# Fitting a helical minibinder to ribonuclease HII

How does a helical protein grip a loop rich in proline and leucine? Such a surface offers nonpolar rings and exposed backbone, here bordered by charged side chains, so a binder must reconcile close packing with polar groups that are costly to bury. The target is ribonuclease HII from Deinococci, and the binder has 83 residues.

Target: MAEGPLEAPFWRKGLLVAGLDEAGRGAWAGPIVVGAVVLPPGEYPFRDSKLLSPKARERLAEKVKEVALAFALGVAEAAEVDRLGVLKATLLAAERALLSLPLAPEALVTDYLPLPTPLPLLSPPKADEKSPTVAAASILAKVHRDRIMDELDRLYPGYGFARHKGYGTQEHQEALLALGPSPVHRKRFAPVAQAPLRFPEAP

Starting binder: MSEFEKALEEAIKAMEEAYDEELSPSIIDRMASLDKPSIETLEKLLDAYEELAEYLDPDSVEGKANKAQIALVKAALEEKRKQ

Computed backbone of the complex, before any changes:
């Protein structure tokens, strides 16, 4: 492993580097969100978003937006996750994030994601621990996805989306048994597919 | 047909084989535009791809895609250096 952050070899060559990371891959409901961030060379406080309190993560997300040369988000909805499967839906969200960037990156760093690309790509496991740019993308993706899940909690009350963000908790399982799947559930995921349907036969 | 255009066709086929899927139009457009950057920019890109080749498993999807890009960038450089 070379010294310094994972993207340092690209920064030394003067290349614009985008880091990408996703949120929501393992959730039973809601979208997959991919963040894409381009940072100038430097040192940054960005770290694995799952270790941060929600307020700390929101503050760092604002810092990412202040210091980044560019950022964007891409979304794959639950229905797209059902249609494509998790990996392809994540790749679709990543492509959407890249196409939305106001800059053309010249190299990519991703967290263990085999993104089809003509650009130089580093995609090791745990890239968010080795790359402030991937960590920044992780922060943006998580904050944005959590906000979507808060909105979905208002649209589809009773599942607990504001608390568990669509992930498989006991609360979520109990809600599925009582209410059946909502339109934003990923119906091919086993816990969702095994829940009883609550559609009435007829009046 | 130019040597770059022949190399582009070959790189597209190699990448589609590695990913086992057709490349999107946006990816193809980026590859086709590799004859536009300056020689200096293309040399920086080639250096990055070649450095990555030292880390990548050549039989992986990423290794195969990287190899295709090396060939394409080399062809772009050869064409620009003849101008």
């Amino acid at each position: 492993m070379a010294e310094g952050p994972l993207e340092a070899p690209f920064w030394r060559k003067g290349l614009l580097v985008a880091g990408l990371d996703e949120a929501g891959r393992g959730a039973w409901a809601g979208p997959i969100v991919v963040g894409a961030v381009v940072l100038p060379p430097g040192e940054y406080p960005f770290r694995d978003s799952k270790l941060l309190s929600p307020k700390a993560r929101e503050r760092l997300a604002e810092k990412v937006k202040e210091v980044a040369l560019a950022f964007a988000l891409g979304v794959a909805e639950a229905a797209e996750v059902d249609r494509l499967g998790v990996l392809k839906a994540t790749l679709l969200a990543a492509e959407r994030a890249l196409l939305s960037l106001p800059l053309a990156p010249e190299a990519l760093v991703t967290d263990y994601l085999p993104l089809p690309t003509p650009l130089p790509l580093l995609s090791p496991p745990k890239a968010d621990e080795k790359s402030p740019t991937v960590a920044a993308a992780s922060i943006l993706a998580k904050v944005h996805r959590d906000r979507i899940m808060d909105e979905l909690d208002r649209l589809y009350p009773g599942y607990g989306f504001a608390r568990h963000k669509g992930y498989g908790t006991q609360e979520h399982q109990e809600a599925l048994l009582a209410l059946g799947p909502s339109p934003v559930h990923r119906k091919r995921f086993a816990p969702v597919a095994q829940a009883p349907l609550r559609f009435p036969e007829a009046p | 047909m130019s040597e770059f255009e022949k190399a582009l066709e070959e790189a597209i086929k190699a990448m589609e084989e590695a990913y086992d899927e057709e490349l999107s139009p946006s990816i193809i457009d980026r590859m086709a535009s590799l004859d536009k950057p300056s020689i200096e920019t293309l040399e920086k890109l080639l250096d990055a791809y070649e450095e990555l080749a030292e880390y990548l498993d050549p039989d992986s999807v990423e290794g195969k895609a990287n190899k295709a890009q090396i060939a394409l960038v080399k062809a772009a450089l050869e064409e620009k250096r003849k101008q």

All structures and outcomes here are computed, and none has been checked by experiment. Each step modifies the parent, the best design so far.

## Step 1: E21→D

What follows from shortening this acidic loop residue?

Prediction: The design ranks about level with the parent, which stays. E21 only grazes the target's K88, whereas D21 forms a salt bridge with it, perhaps too exposed to water to add much.

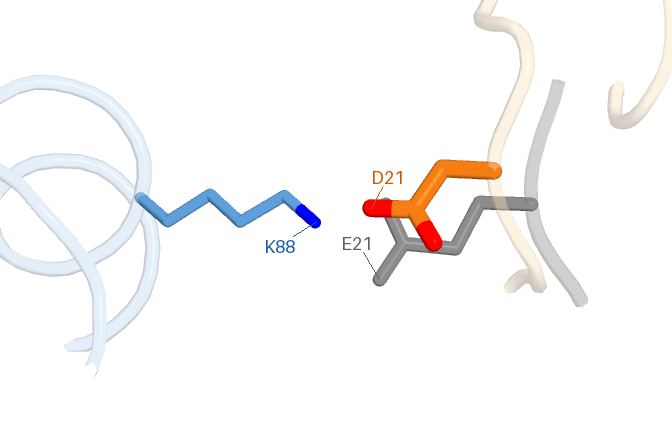
E21→D near target K88, with the old side chain gray, the new one orange and target residues blue. Only one of the repeated predictions is pictured each time, with dashes for its possible hydrogen bonds; the discussion ignores those that don't recur across predictions.

## Step 2: D47→I and A48→L

How do two larger nonpolar residues fare in helix 3?

Prediction: The pair ranks lower and is dropped. In the parent, D47 forms a salt bridge with target K13, and A48 nestles against target F10, K13 and P120. The variant has no reliable modelled placement, so lost charge and added bulk are both possible causes.

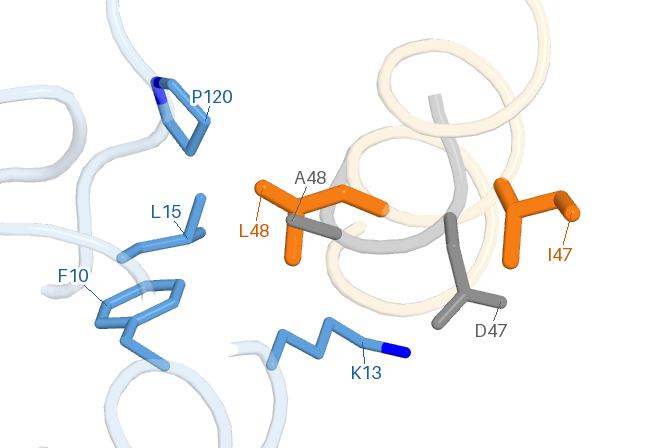
D47→I and A48→L near target F10, K13, L15 and P120.

## Step 3: Y49→Q and Q69→K

What do these substitutions in helices 3 and 4 do together?

Prediction: Predicted affinity increases, and both are kept. Q49 retains tyrosine's hydrogen bond to the target's P118 backbone and its contact with P120, but leaves L119. K69 still touches P118 and adds hydrogen bonds to the backbone of target T117 and L119. Binder K44 also gains contact with target L15. Lysine's amine suits exposed carbonyls, though neither substitution can be credited alone.

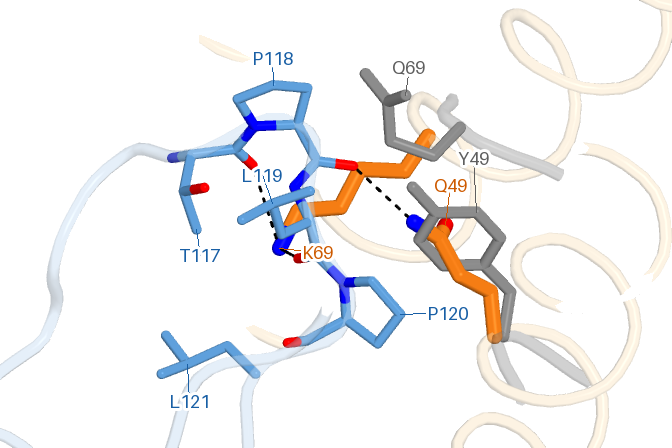
Y49→Q and Q69→K beside target residues T117 to L121.

## Step 4: K44→Q

Does a neutral amide serve in place of lysine in helix 3?

Prediction: Computed binding goes down, so K44 stays. Glutamine trades contact with target L15 for a hydrogen bond to the target's K13 backbone, and binder E51 loses its packing against K13. Lysine's long hydrocarbon stem may be worth more than the new bond.

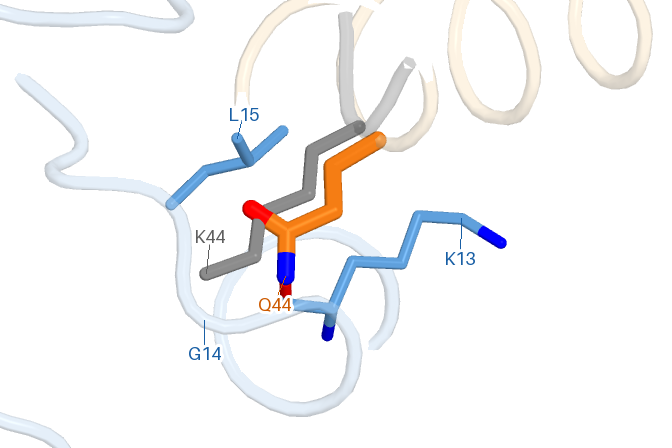
K44→Q near target K13, G14 and L15.

## Step 5: A48→L

What does this helix 3 leucine do on its own?

Prediction: It is predicted to diminish binding and is discarded. Leucine meets the same target residues as alanine: F10, K13 and P120. Despite new contacts from binder V61 and E62, K44 leaves target L15, and Q49 loses both its backbone hydrogen bond and its contact with P120. The bulk probably pushes helix 3 out of position.

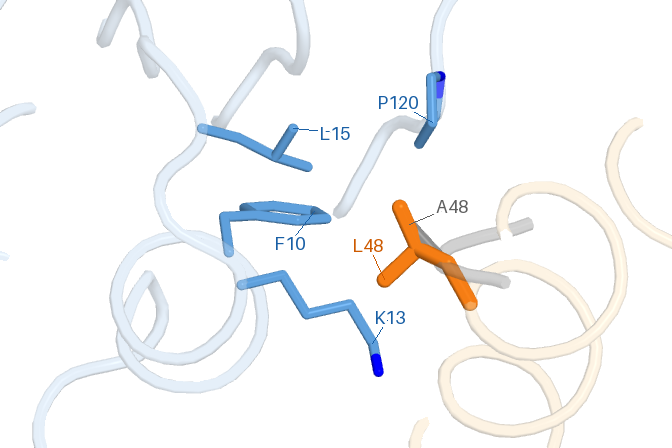
A48→L among target F10, K13, L15 and P120.

## Step 6: I27→T

What happens with a smaller, more polar residue in helix 2?

Prediction: The design ranks higher and becomes the parent. Both residues rest against target P116, and binder E51 loses packing against target K13, so the contacts do not explain the gain. A smaller branched side chain may simply fit more easily.

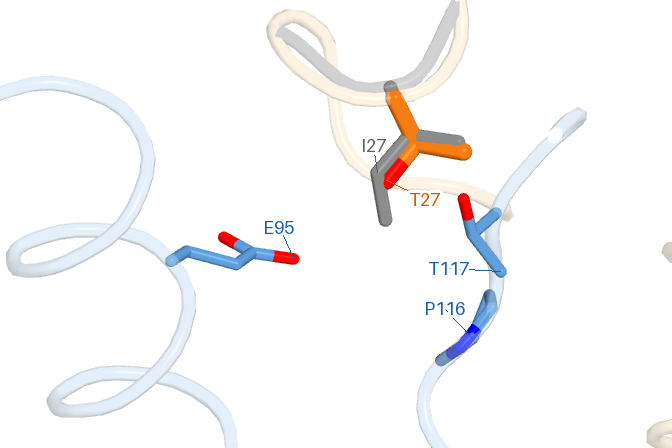
I27→T near target E95, P116 and T117.

## Step 7: T27→Y

How does an aromatic ring fare at the same position?

Prediction: Predicted affinity decreases sharply, and T27 stays. Threonine lies against target P116, while the tyrosine variant cannot be placed with confidence. Together with threonine's advantage over isoleucine, this suggests limited room.

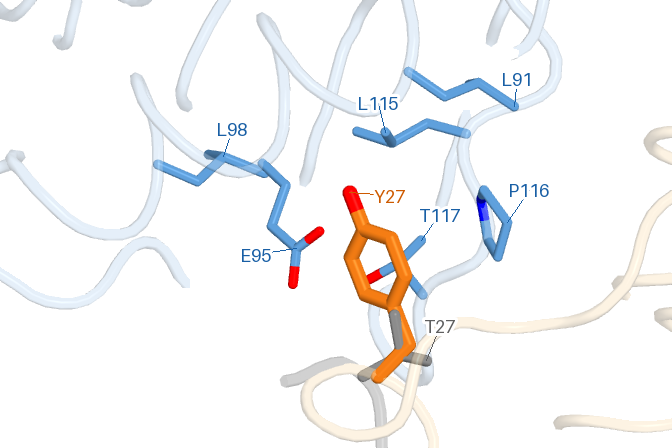
T27→Y near target L91, E95, L98 and P116.

## Step 8: R30→L

What comes of exchanging arginine for leucine in helix 2?

Prediction: Computed binding goes up, and L30 is carried forward. Arginine touches target P118, while leucine reaches both P118 and L119, although binder L23 and T27 lose contact with target P116. A hydrocarbon side chain plausibly suits this nonpolar patch better than a charged one.

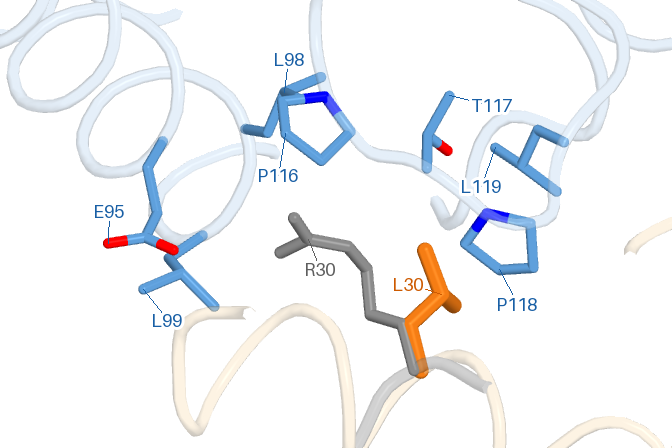
R30→L near target L99, P118 and L119.

## Step 9: M31→W

What does tryptophan do at the next position of helix 2?

Prediction: The variant ranks lower, so M31 remains. Tryptophan keeps methionine's contact with target P118, touches T117 and hydrogen bonds to the P116 backbone. Binder Y19 also gains hydrogen bonds to the target's backbone. However, binder S26 and L30 separate from target L99 and L119, respectively. The ring may disturb packing that matters more than the added bonds.

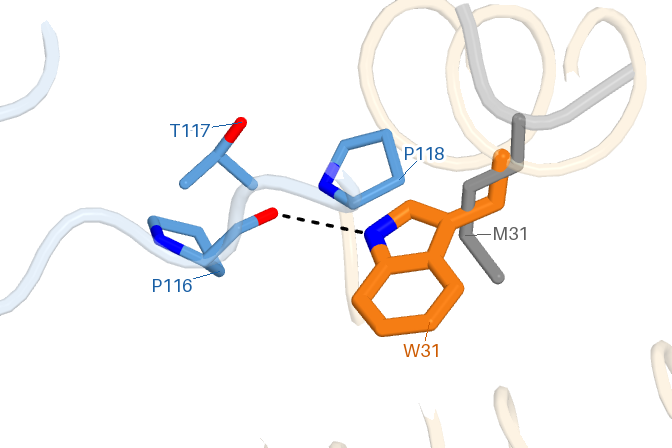
M31→W beside target P116, T117 and P118.

## Step 10: L34→I

Does moving a side-chain branch in helix 2 matter?

Prediction: Predicted affinity is essentially unchanged, and L34 stays. Isoleucine sits against target P118, which leucine only brushes. Binder M15 and T27 gain contact with target P116, but L30 loses target L119, so the changes may cancel.

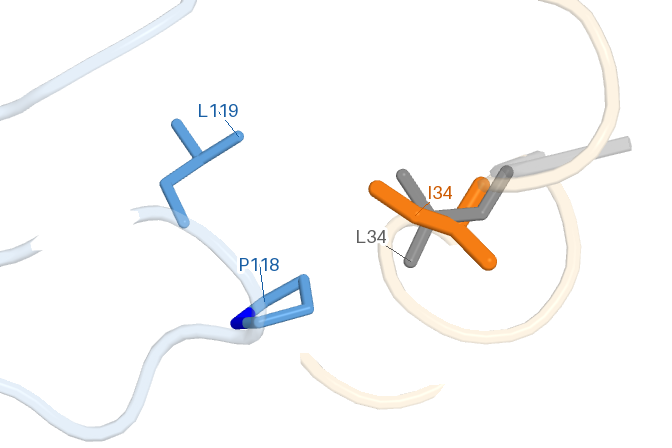
L34→I near target P118 and L119.

## Step 11: A48→V

How does valine compare with alanine in helix 3?

Prediction: Computed binding falls steeply, and alanine is retained. Valine adds target L15 to alanine's partners F10, K13 and P120, while binder L45 loses target E106. As with leucine, crowding is a likely cause, perhaps aggravated by branching so near the helix backbone.

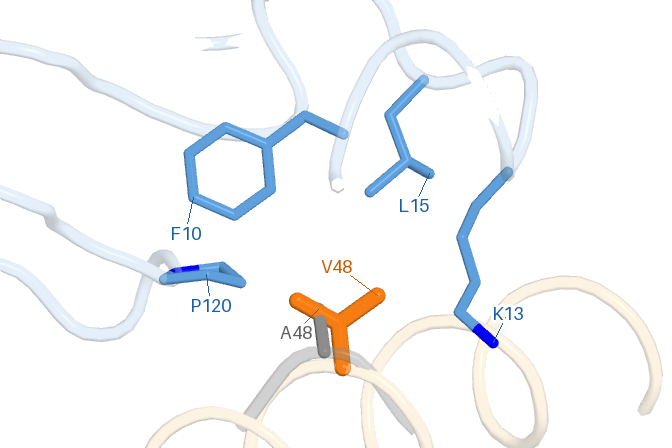
A48→V among target F10, K13, L15 and P120.

## Step 12: L52→A

What follows from trimming this leucine in helix 3?

Prediction: The design ranks far lower and is set aside. Leucine covers target P120 and L122, whereas alanine touches only F10. Binder L30, L45 and A48 lose contacts too, despite gains around target K88 and P116. L52 appears to be a hydrophobic anchor.

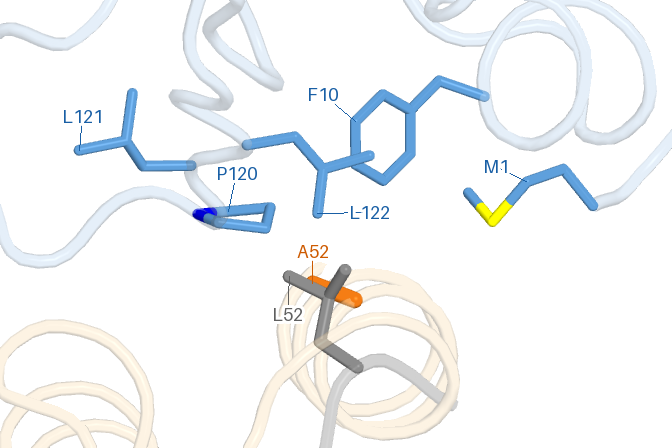
L52→A near target F10, P120, L121 and L122.

## Step 13: E21→I

What if this loop position becomes nonpolar?

Prediction: Computed binding holds about steady, so E21 stays. Isoleucine exchanges glutamate's glancing contact with target K88 for contact with P116, which binder M15 and L23 now also meet. The added packing brings no evident benefit.

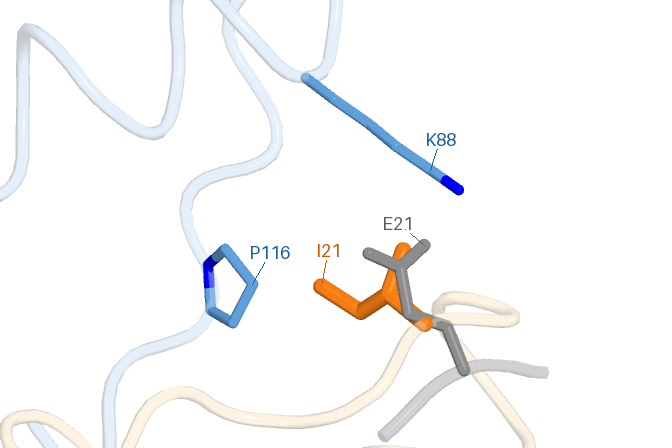
E21→I near target K88 and P116.

## Step 14: L45→M

How does an unbranched side chain fare here in helix 3?

Prediction: The substitution is predicted to boost binding and is kept. Methionine retains leucine's contact with target P120 but gives up E106. Binder L52 gains target F10 and T27 regains target P116, while Y55 leaves target M1. Methionine's flexibility may let its neighbors settle more closely.

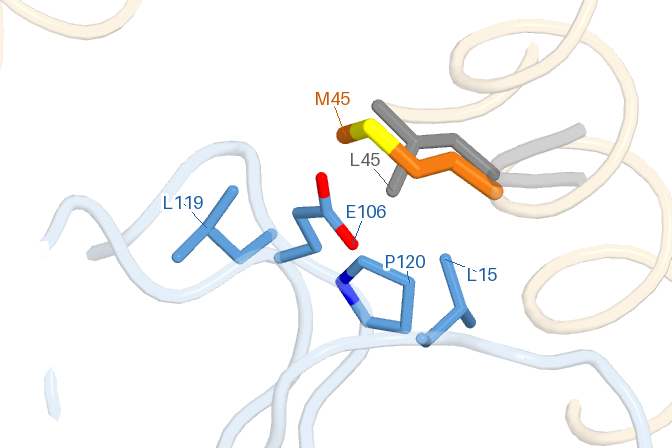
L45→M near target L15, E106, L119 and P120.

## Step 15: A48→G

What does removing this helix 3 side chain do?

Prediction: Predicted affinity decreases, so A48 remains. Glycine loses alanine's contacts with target F10 and P120 and scarcely reaches K13, and it may also loosen the helix. With valine and leucine also ranking lower, the space seems sized for a methyl group.

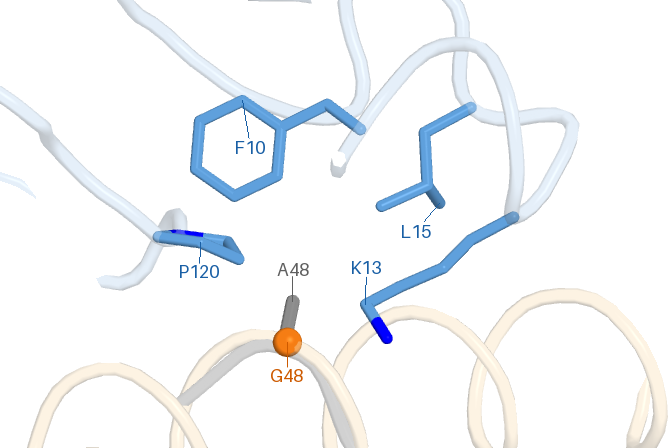
A48→G among target F10, K13, L15 and P120.

## Step 16: E21→W

What does a large ring do in the loop?

Prediction: The design ranks about the same, and the parent stands. Glutamate, which forms a salt bridge with target K88 in this parent, gives way to a ring against target L87, K88, L91 and P116. As with aspartate and isoleucine, different contacts make little difference, suggesting a tolerant position.

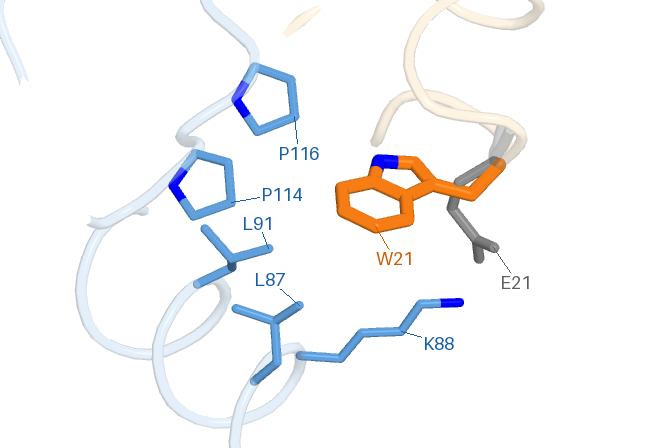
E21→W near target L87, K88, L91 and P116.

## What this target wants

The best design comes from step 14 and carries I27→T, R30→L, L45→M, Y49→Q and Q69→K. It ranks far higher than the starting binder, and its interface is modelled with confidence.

Final binder: MSEFEKALEEAIKAMEEAYDEELSPSTIDLMASLDKPSIETLEKMLDAQEELAEYLDPDSVEGKANKAKIALVKAALEEKRKQ

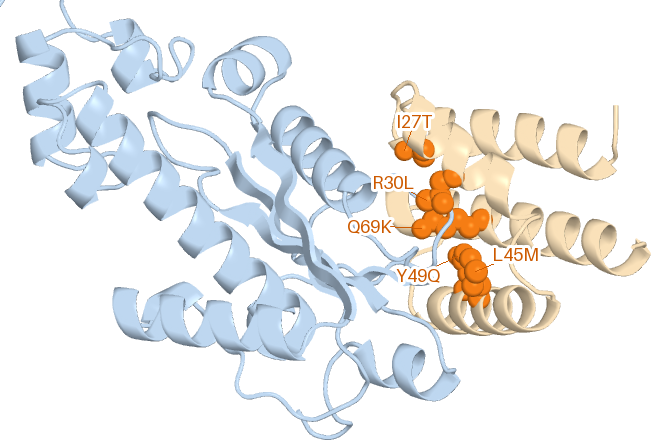
The final complex, with the target pale blue, the binder pale orange and side chains that differ from the start as orange spheres.

The predictions favor close nonpolar packing along the target's P116 to L122 stretch. Binder helix 2 supplies compact T27 against P116, with L30 and M31 against P118. Helix 3 supplies flexible M45 at P120, small A48 between F10, K13 and P120, and a full-sized hydrophobic L52 over F10, P120 and L122.

Polar groups complete the modelled interface. Binder Q49 and K69, favored as a pair, hydrogen bond to the target loop's backbone, and K44 lies along target L15. Binder D47 and E51 pair with target K13, while S24 and S26 hydrogen bond to target E95, though these four were never varied alone.

The predictions argue against large rings at binder positions 27 and 31, growing or shrinking A48, trimming L52 and replacing K44 with glutamine. Position 21 tolerates varied chemistry, and position 34 accepts leucine or isoleucine. On this surface, side-chain fit appears to matter more than extra contacts.